How can a binder grip a patch where small, greasy side chains lie among long, charged ones? The former favor burial, while the latter are costly to take out of water. This is the problem posed by the helix and strands at one site on large ribosomal subunit protein eL33, from TACK group archaea.

Target sequence: MSSVGHVAYVVSYRRGSNSQNERYVLLEIEGVRSDSEAARFVGRKVLWKSPNGKLSVRGVIVRVHGCRGRVVARFRKPLPGQAVGTQVTIL

Starting nanobody (VHH): EVQLLESGGGEVQPGGSLRLSCAASGSTADFVIMSWYRQAPGKQREWVSTIVDGGPTYYAESVKGRFTISRDNAKNTLYLQMSSLRAEDTAVYYCARFDVNYESDDPAQEYWGQGTLVTVKP

Modelled complex:
């Protein structure tokens, strides 16, 4: 049971000069399907852990992206390029 | 430390309007998110509206079209313009501020005001 938040997944990195390693990451929140549902998560902290458990990166949801319930999170450090499809915890 | 002070609450008739204010003390983070929440008697606190640095605004479905969030950066003041008020809008309204510092180990600091009561008379 999730005790403190929701599960999200890394969809892509934000557009920019180096989108693969940028700190801005597009997330899809499990069970969230509209911008109205997503908006309440703006300001929530997020945690990404690498699959091997050796790396943890924290971030914050800074805005809603589009109308289908995705959000943009900014992480303290760029996530590795293979993070797409991996899980992020919303705290 | 960040201090948030809400004002503008009071009693109003159904269909009426109120404007809530939240005065924030100084200090600037890299990125600021400000929100209104409310808590009716016997209910859990619920999200009402959010404004993000750079201007995006968001609203709960229950208030869309009736409430407008805005911010005066020069005065460090957050506003909630409420119109077409209904009995179910009766609640204590809280201002919240989330200060995002990109280089900090704690990526967002959370601050809350003490609340201002809004009562919509039946």

Every structure here is a model, and every binding outcome is predicted from such models rather than measured. Numbering is sequential along each chain, not by an antibody scheme. All substitutions are in the binder, and each mutant is built on the baseline, the best design so far.

## Mutant 1: Pro107Phe

Q: Pro107 in CDR3 rests on target Arg58 and Gly59. Following Pro107Phe, how does the binder compare with the baseline?

A: It is predicted to bind better, and becomes the baseline. Phe107 keeps both contacts and adds target Val60 and Arg76, probably because its larger ring covers more surface. Binder Ala108 shifts its packing from target Val60 to Lys45.

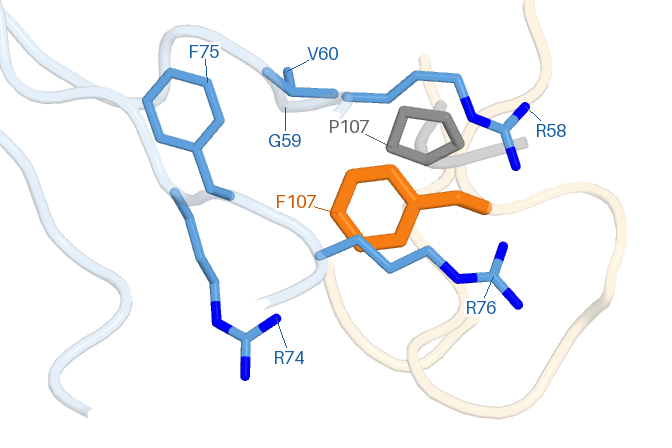
Pro107Phe near target Arg58, Gly59, Val60 and Arg76, with the old side chain gray, the new one orange and target residues blue. In every panel, a dashed line is a polar contact in that particular model; the description keeps to bonds found in a majority of the models.

## Mutant 2: Phe31Val + Ile33Leu

Q: In CDR1, Phe31 touches target Val62, and Ile33 touches Val42, Gly43 and Val62. Does Phe31Val + Ile33Leu bind more tightly or more loosely?

A: Far more loosely, by prediction. The model finds no reliable placement for the binder, so contacts cannot explain the loss.

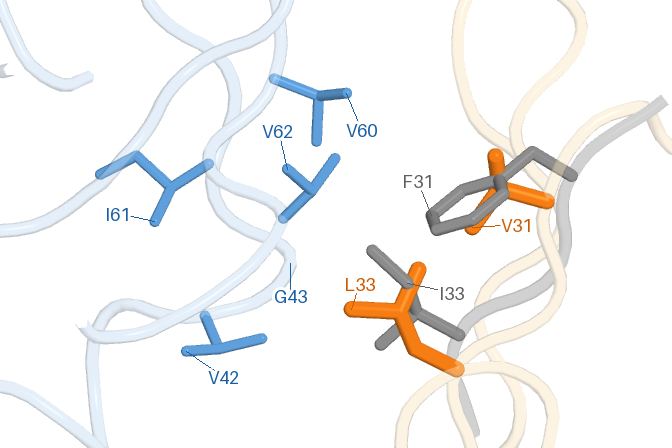
Phe31Val + Ile33Leu near target Val42, Gly43 and Val62.

## Mutant 3: Phe98Tyr + Ser104Tyr

Q: In CDR3, Phe98 lies against target Gly43, and Ser104 makes a backbone hydrogen bond to target Arg76. How does Phe98Tyr + Ser104Tyr stack up against the baseline?

A: Behind it in predicted binding. Tyr98 still meets Gly43, but Tyr104 only grazes Arg76. The lost hydrogen bond may contribute, as may the new hydroxyl at 98.

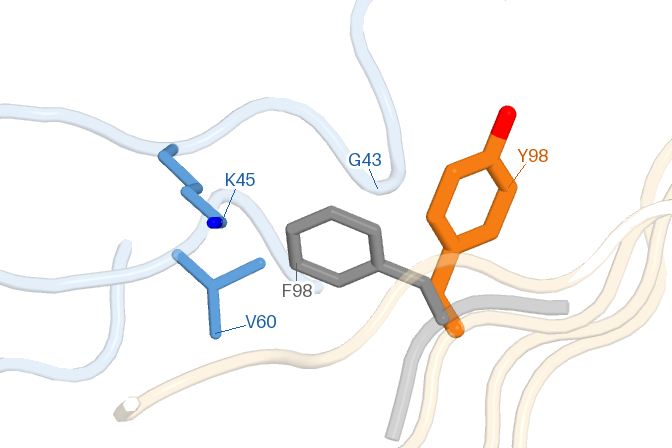
Phe98Tyr near target Gly43, Lys45 and Val60.

## Mutant 4: Phe31Met + Tyr102Glu + Phe107Glu

Q: Phe31 touches target Val62, CDR3's Tyr102 leans on target Arg74, and Phe107 covers target Arg58, Gly59, Val60 and Arg76. Should Phe31Met + Tyr102Glu + Phe107Glu get priority?

A: No, predicted binding falls. Met31 keeps Val62, while Glu102 and Glu107 form salt bridges with Arg74 and Arg58 respectively. Position 107 loses its other contacts, which may outweigh those gains.

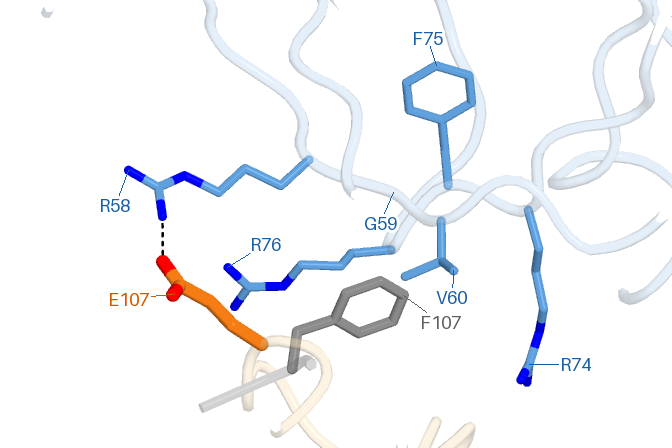
Phe107Glu near target Arg58, Gly59, Val60 and Arg76.

## Mutant 5: Ile33Val + Ser104Ile + Ala108Ile

Q: Ile33 sits on target Val42, Gly43 and Val62, while Ser104 and Ala108 make backbone hydrogen bonds to target Arg76 and Lys45 respectively. Would you expect Ile33Val + Ser104Ile + Ala108Ile to loosen the hold?

A: Yes, the modelled hold loosens. Ile104 keeps its bond, whereas Ile108 touches target Lys45 and Val60 without one. The shorter Val33 misses Val62, and binder Phe98 leaves Gly43. These losses seem to outweigh a new salt bridge from binder Asp106 to Lys45.

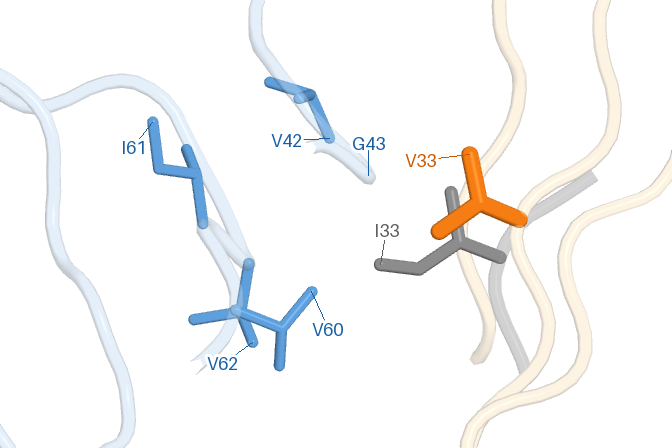
Ile33Val near target Val42, Gly43 and Val62.

## Mutant 6: Ile33Thr + Phe98Asn + Tyr102Arg

Q: Ile33 and Phe98 cover the patch around target Gly43, and Tyr102 meets target Arg74. Is Ile33Thr + Phe98Asn + Tyr102Arg stronger or weaker than the baseline?

A: Far weaker, as computed, with no trustworthy pose to inspect. Polar groups on a greasy patch and a positive charge near Arg74 are plausible causes.

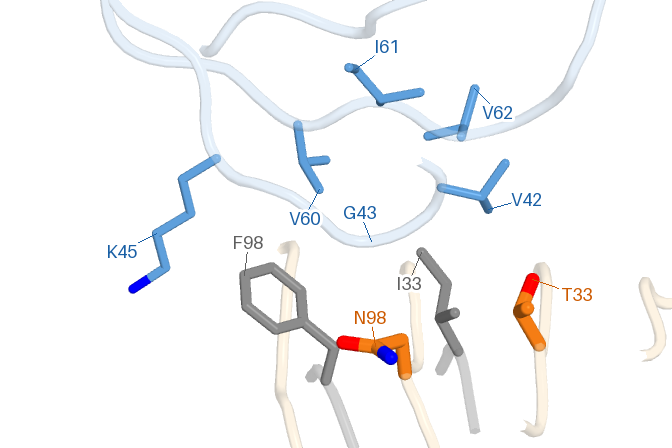
Ile33Thr + Phe98Asn near target Val42, Gly43 and Val62.

## Mutant 7: Asp105Asn

Q: Asp105 in CDR3 makes backbone hydrogen bonds to target Arg58 and Arg76. After Asp105Asn, how does binding compare?

A: It is predicted to be comparable, and the baseline stays. Asn105 hydrogen-bonds to Arg76, and the charge here appears to matter little.

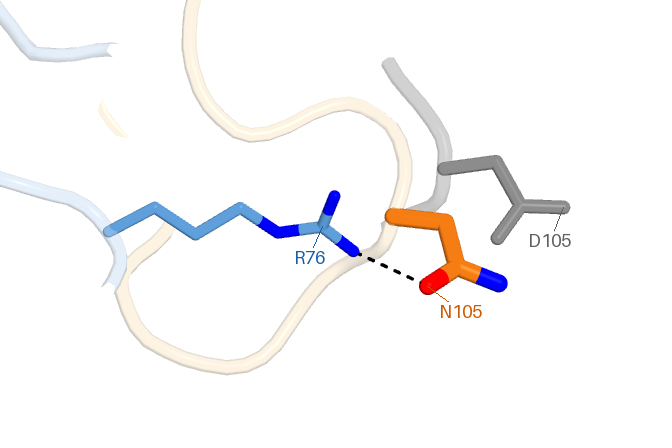
Asp105Asn near target Arg76.

## Mutant 8: Tyr102Asp + Asp106Asn + Glu110Asp

Q: Tyr102 leans on target Arg74, while Asp106 and Glu110, also in CDR3, have no lasting target contact. Does Tyr102Asp + Asp106Asn + Glu110Asp bind more tightly or more loosely?

A: More tightly in the model, and all three carry forward. Asp102 forms salt bridges with target Arg23 and Arg74, Asp110 forms one with target Lys45, and Asn106 stays unengaged. The new charge pairs probably help, though no substitution can be credited alone.

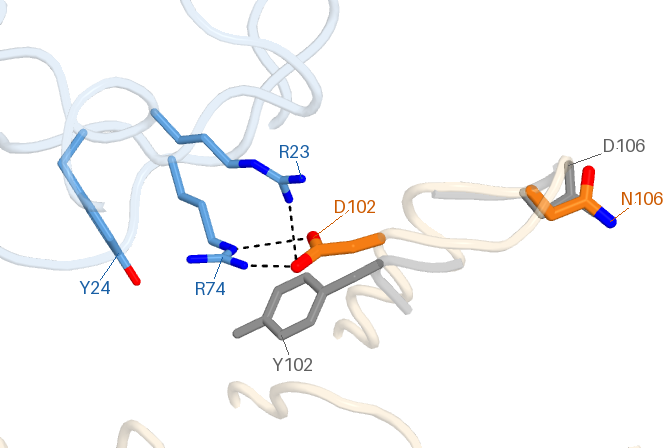
Tyr102Asp + Asp106Asn with target Arg23, Tyr24 and Arg74.

## Mutant 9: Phe31Ile + Pro56Ile

Q: Phe31 touches target Val62, and Pro56 in CDR2 has no regular target partner. How does Phe31Ile + Pro56Ile stack up?

A: Ahead in predicted binding, making it the new baseline. Ile31 keeps Val62, Ile56 remains free, and binder Phe107 gains target Phe75. The loops may settle differently, but local contacts do not explain the gain.

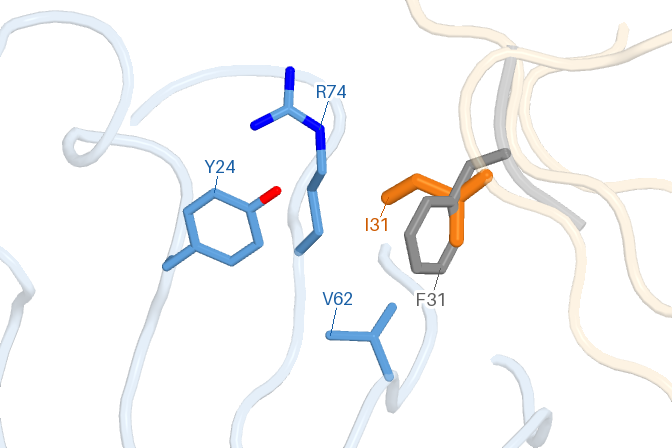
Phe31Ile near target Tyr24, Val62 and Arg74.

## Mutant 10: Ile33Leu + Asp102Arg

Q: Ile33 contacts target Val42, Gly43 and Val62, and Asp102 pairs with target Arg23 and Arg74. Is Ile33Leu + Asp102Arg worth prioritizing?

A: No, expected binding falls. Leu33 loses Gly43, and Arg102 puts positive charge beside both arginines. Repulsion likely contributes, even though binder Asp30 picks up a salt bridge with Arg74.

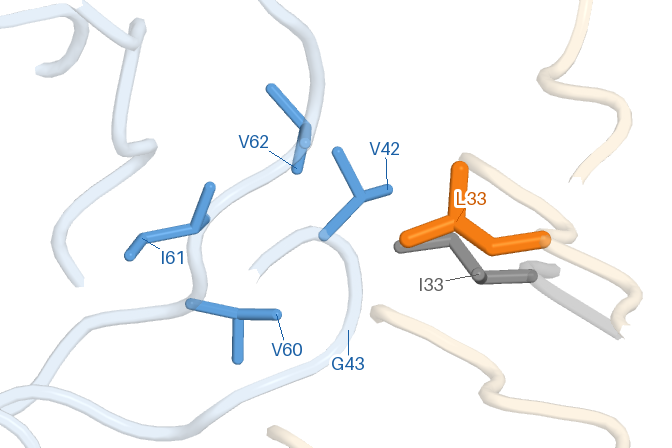
Ile33Leu near target Val42, Gly43 and Val62.

## Mutant 11: Ile33Ser

Q: Ile33 nestles against target Val42, Gly43 and Val62. Would you expect Ile33Ser to loosen the hold?

A: Yes, the predicted hold loosens greatly. Ser33 hydrogen-bonds to the Val42 backbone but gives up the packing. Binder Ile31, Thr50 and Tyr58 also lose contacts with these valines, though other residues move in. This lone substitution suggests that a hydrogen bond cannot replace nonpolar bulk here.

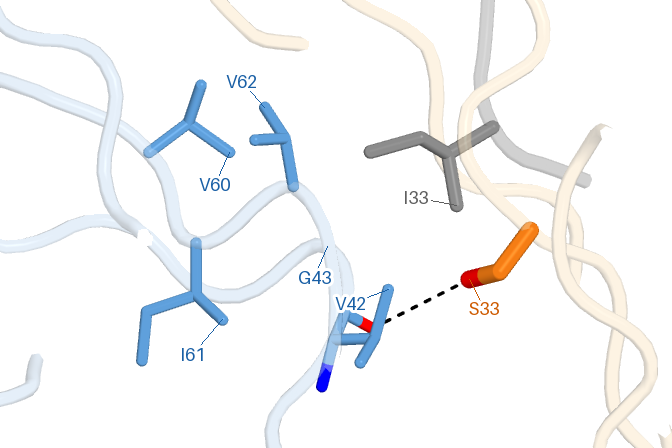
Ile33Ser near target Val42, Gly43 and Val62.

## Mutant 12: Val100Leu + Asp102Ser + Asp105Ile

Q: In CDR3, Val100 touches target Val60, Asp102 pairs with target Arg23 and Arg74, and Asp105 now only brushes target Arg58 and Arg76. Is Val100Leu + Asp102Ser + Asp105Ile stronger or weaker?

A: Weaker, by prediction. Leu100 adds contact with Arg74 and Ile105 skims Arg76. Ser102 offers only a hydrogen bond to Arg74, so the missing salt bridges are the likeliest cost.

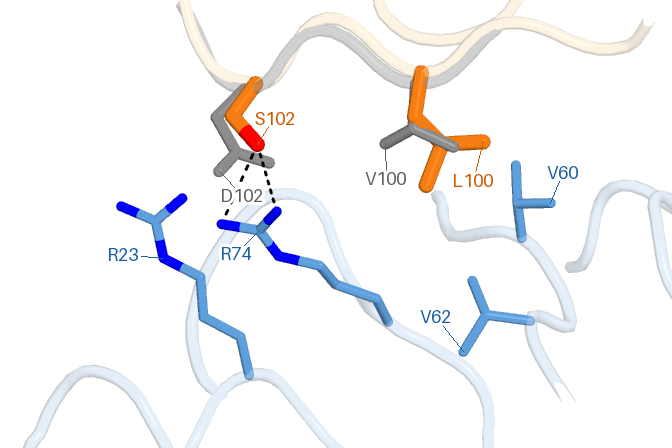
Val100Leu + Asp102Ser near target Arg23, Val60 and Arg74.

## Mutant 13: Asp102Gln + Asp110Gln

Q: Asp102 forms salt bridges with target Arg23 and Arg74, and Asp110 with target Lys45. Following Asp102Gln + Asp110Gln, how does binding compare?

A: It is computed to be worse. Gln102 touches both arginines and hydrogen-bonds to Arg74 and the target backbone at Phe75 and Arg76, while Gln110 hardly reaches target Gly43. Neutral amides apparently cannot make up for the lost charge pairs.

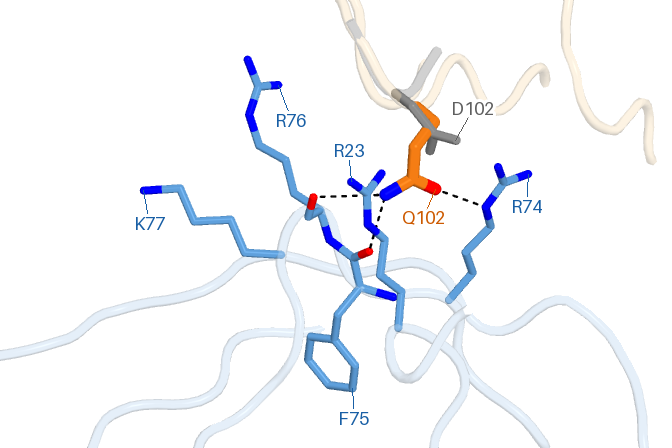
Asp102Gln near target Arg23, Arg74, Phe75 and Arg76.

## Mutant 14: Val52Thr + Ser104Asp

Q: Val52 in CDR2 grazes target Val42 and Val62, and Ser104 has its backbone bond to target Arg76. Does Val52Thr + Ser104Asp bind more tightly or more loosely?

A: Neither; predicted binding is about the same, and the baseline stays. Both new residues keep the old contacts, perhaps because threonine resembles valine in shape and aspartate leaves the backbone in place.

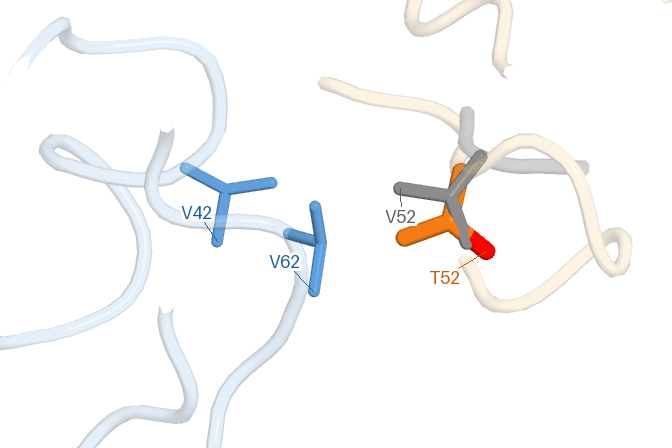
Val52Thr near target Val42 and Val62.

## Mutant 15: Ile33His + Ser104Tyr

Q: Ile33 covers target Val42, Gly43 and Val62, and Ser104 bonds to target Arg76. Where does Ile33His + Ser104Tyr stand against the baseline?

A: Far behind in modelled binding. His33 hydrogen-bonds to the Val62 backbone but packs only against Val42, and Tyr104 loses hold of the target. Binder Thr50 and Tyr58 both leave Val42, suggesting that the new rings disturb the wider fit.

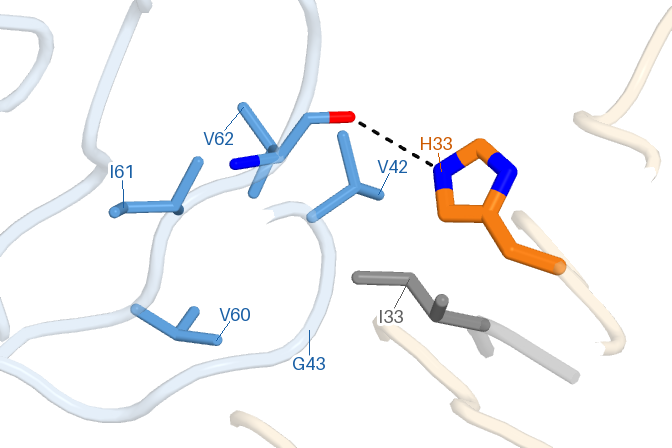
Ile33His near target Val42, Gly43 and Val62.

## Mutant 16: Ile33Tyr + Thr50Val + Phe107Ile

Q: Ile33 covers target Val42, Gly43 and Val62, CDR2's Thr50 also meets Val42, and Phe107 spans target Arg58, Gly59, Phe75 and Arg76. Does Ile33Tyr + Thr50Val + Phe107Ile deserve priority?

A: No, predicted binding falls sharply. Tyr33 keeps the old partners and bonds to the Val62 backbone, but Val50 merely brushes target Ala39, and Ile107 retains only Arg76. Binder Tyr58 and Glu61 lose hydrogen bonds, possibly because the bulky tyrosine at 33 shifts the binder.

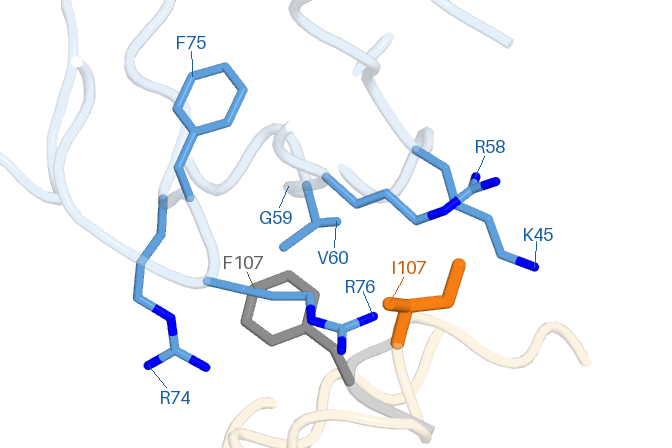
Phe107Ile near target Arg58, Gly59, Phe75 and Arg76.

## Mutant 17: Ser104Gly + Phe107Gly + Ala108Leu

Q: Ser104 bonds to target Arg76, Phe107 spans target Arg58, Gly59, Phe75 and Arg76, and Ala108 touches target Lys45. Would Ser104Gly + Phe107Gly + Ala108Leu loosen the hold?

A: Yes, it is expected to loosen. Gly104 keeps the bond, Gly107 scarcely reaches Arg76, and Leu108 takes over much of the ring's surface. Leucine may be an imperfect stand-in, or the glycines may make the loop too flexible.

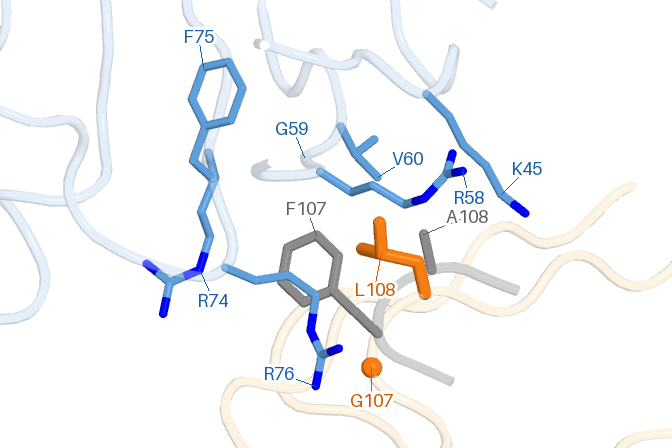
Phe107Gly + Ala108Leu near target Lys45, Arg58, Val60 and Arg76.

## Mutant 18: Tyr58Arg + Ser104Met + Asp105Glu

Q: Binder Tyr58 in CDR2 lies on target Ala39, Val42 and Val64 and hydrogen-bonds to the Val64 backbone. Ser104 bonds to target Arg76, and Asp105 skims target Arg58 and Arg76. Is Tyr58Arg + Ser104Met + Asp105Glu stronger or weaker?

A: Far weaker in the model. The new arginine forms a salt bridge with target Asp35 but loses Val42 and the backbone bond. Met104 touches Arg76 without bonding, and Glu105 finds no partner. The new charge pair seems unable to repay these losses.

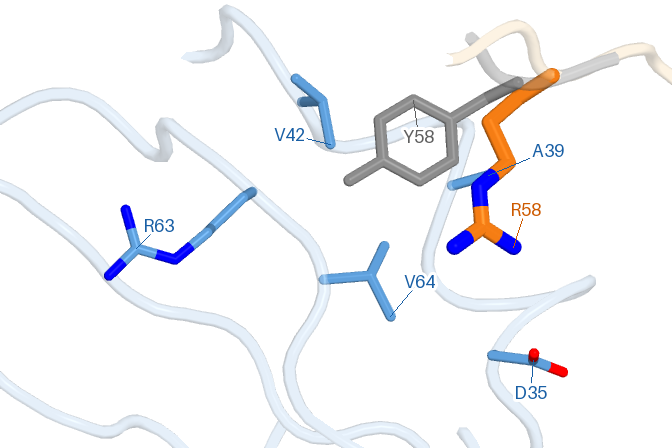
Tyr58Arg near target Asp35, Ala39, Val42 and Val64.

## What this target wants

The best design is mutant 9, predicted to bind far better than the start, with a confidently modelled interface. It carries Phe31Ile + Pro56Ile + Tyr102Asp + Asp106Asn + Pro107Phe + Glu110Asp.

Final sequence: EVQLLESGGGEVQPGGSLRLSCAASGSTADIVIMSWYRQAPGKQREWVSTIVDGGITYYAESVKGRFTISRDNAKNTLYLQMSSLRAEDTAVYYCARFDVNDESDNFAQDYWGQGTLVTVKP

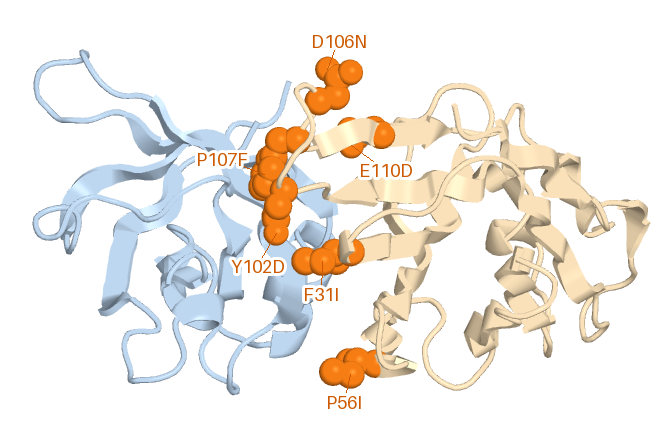
The final complex, with the target pale blue, the binder pale orange and side chains that differ from the start as orange spheres.

The predictions favor close, largely nonpolar packing over target Val42, Gly43, Val60 and Val62. Binder Ile33 is central, supported by Ile31, Thr50, Tyr58, Phe98 and Val100, while framework Trp47 and Glu61 meet the target helix. They also favor an aromatic ring at binder 107, reaching target Arg58 and Arg76, and short acids at binder 102 and 110, facing target Arg23, Arg74 and Lys45.

They argue against replacing Ile33 or Phe107, removing the negative charge at 102, or placing bulky residues at 104, although most of that evidence comes from combined substitutions. Mild polar changes at 52, 104 and 105 appear tolerated. In these models, new salt bridges and hydrogen bonds are a poor trade when existing packing is lost along the way.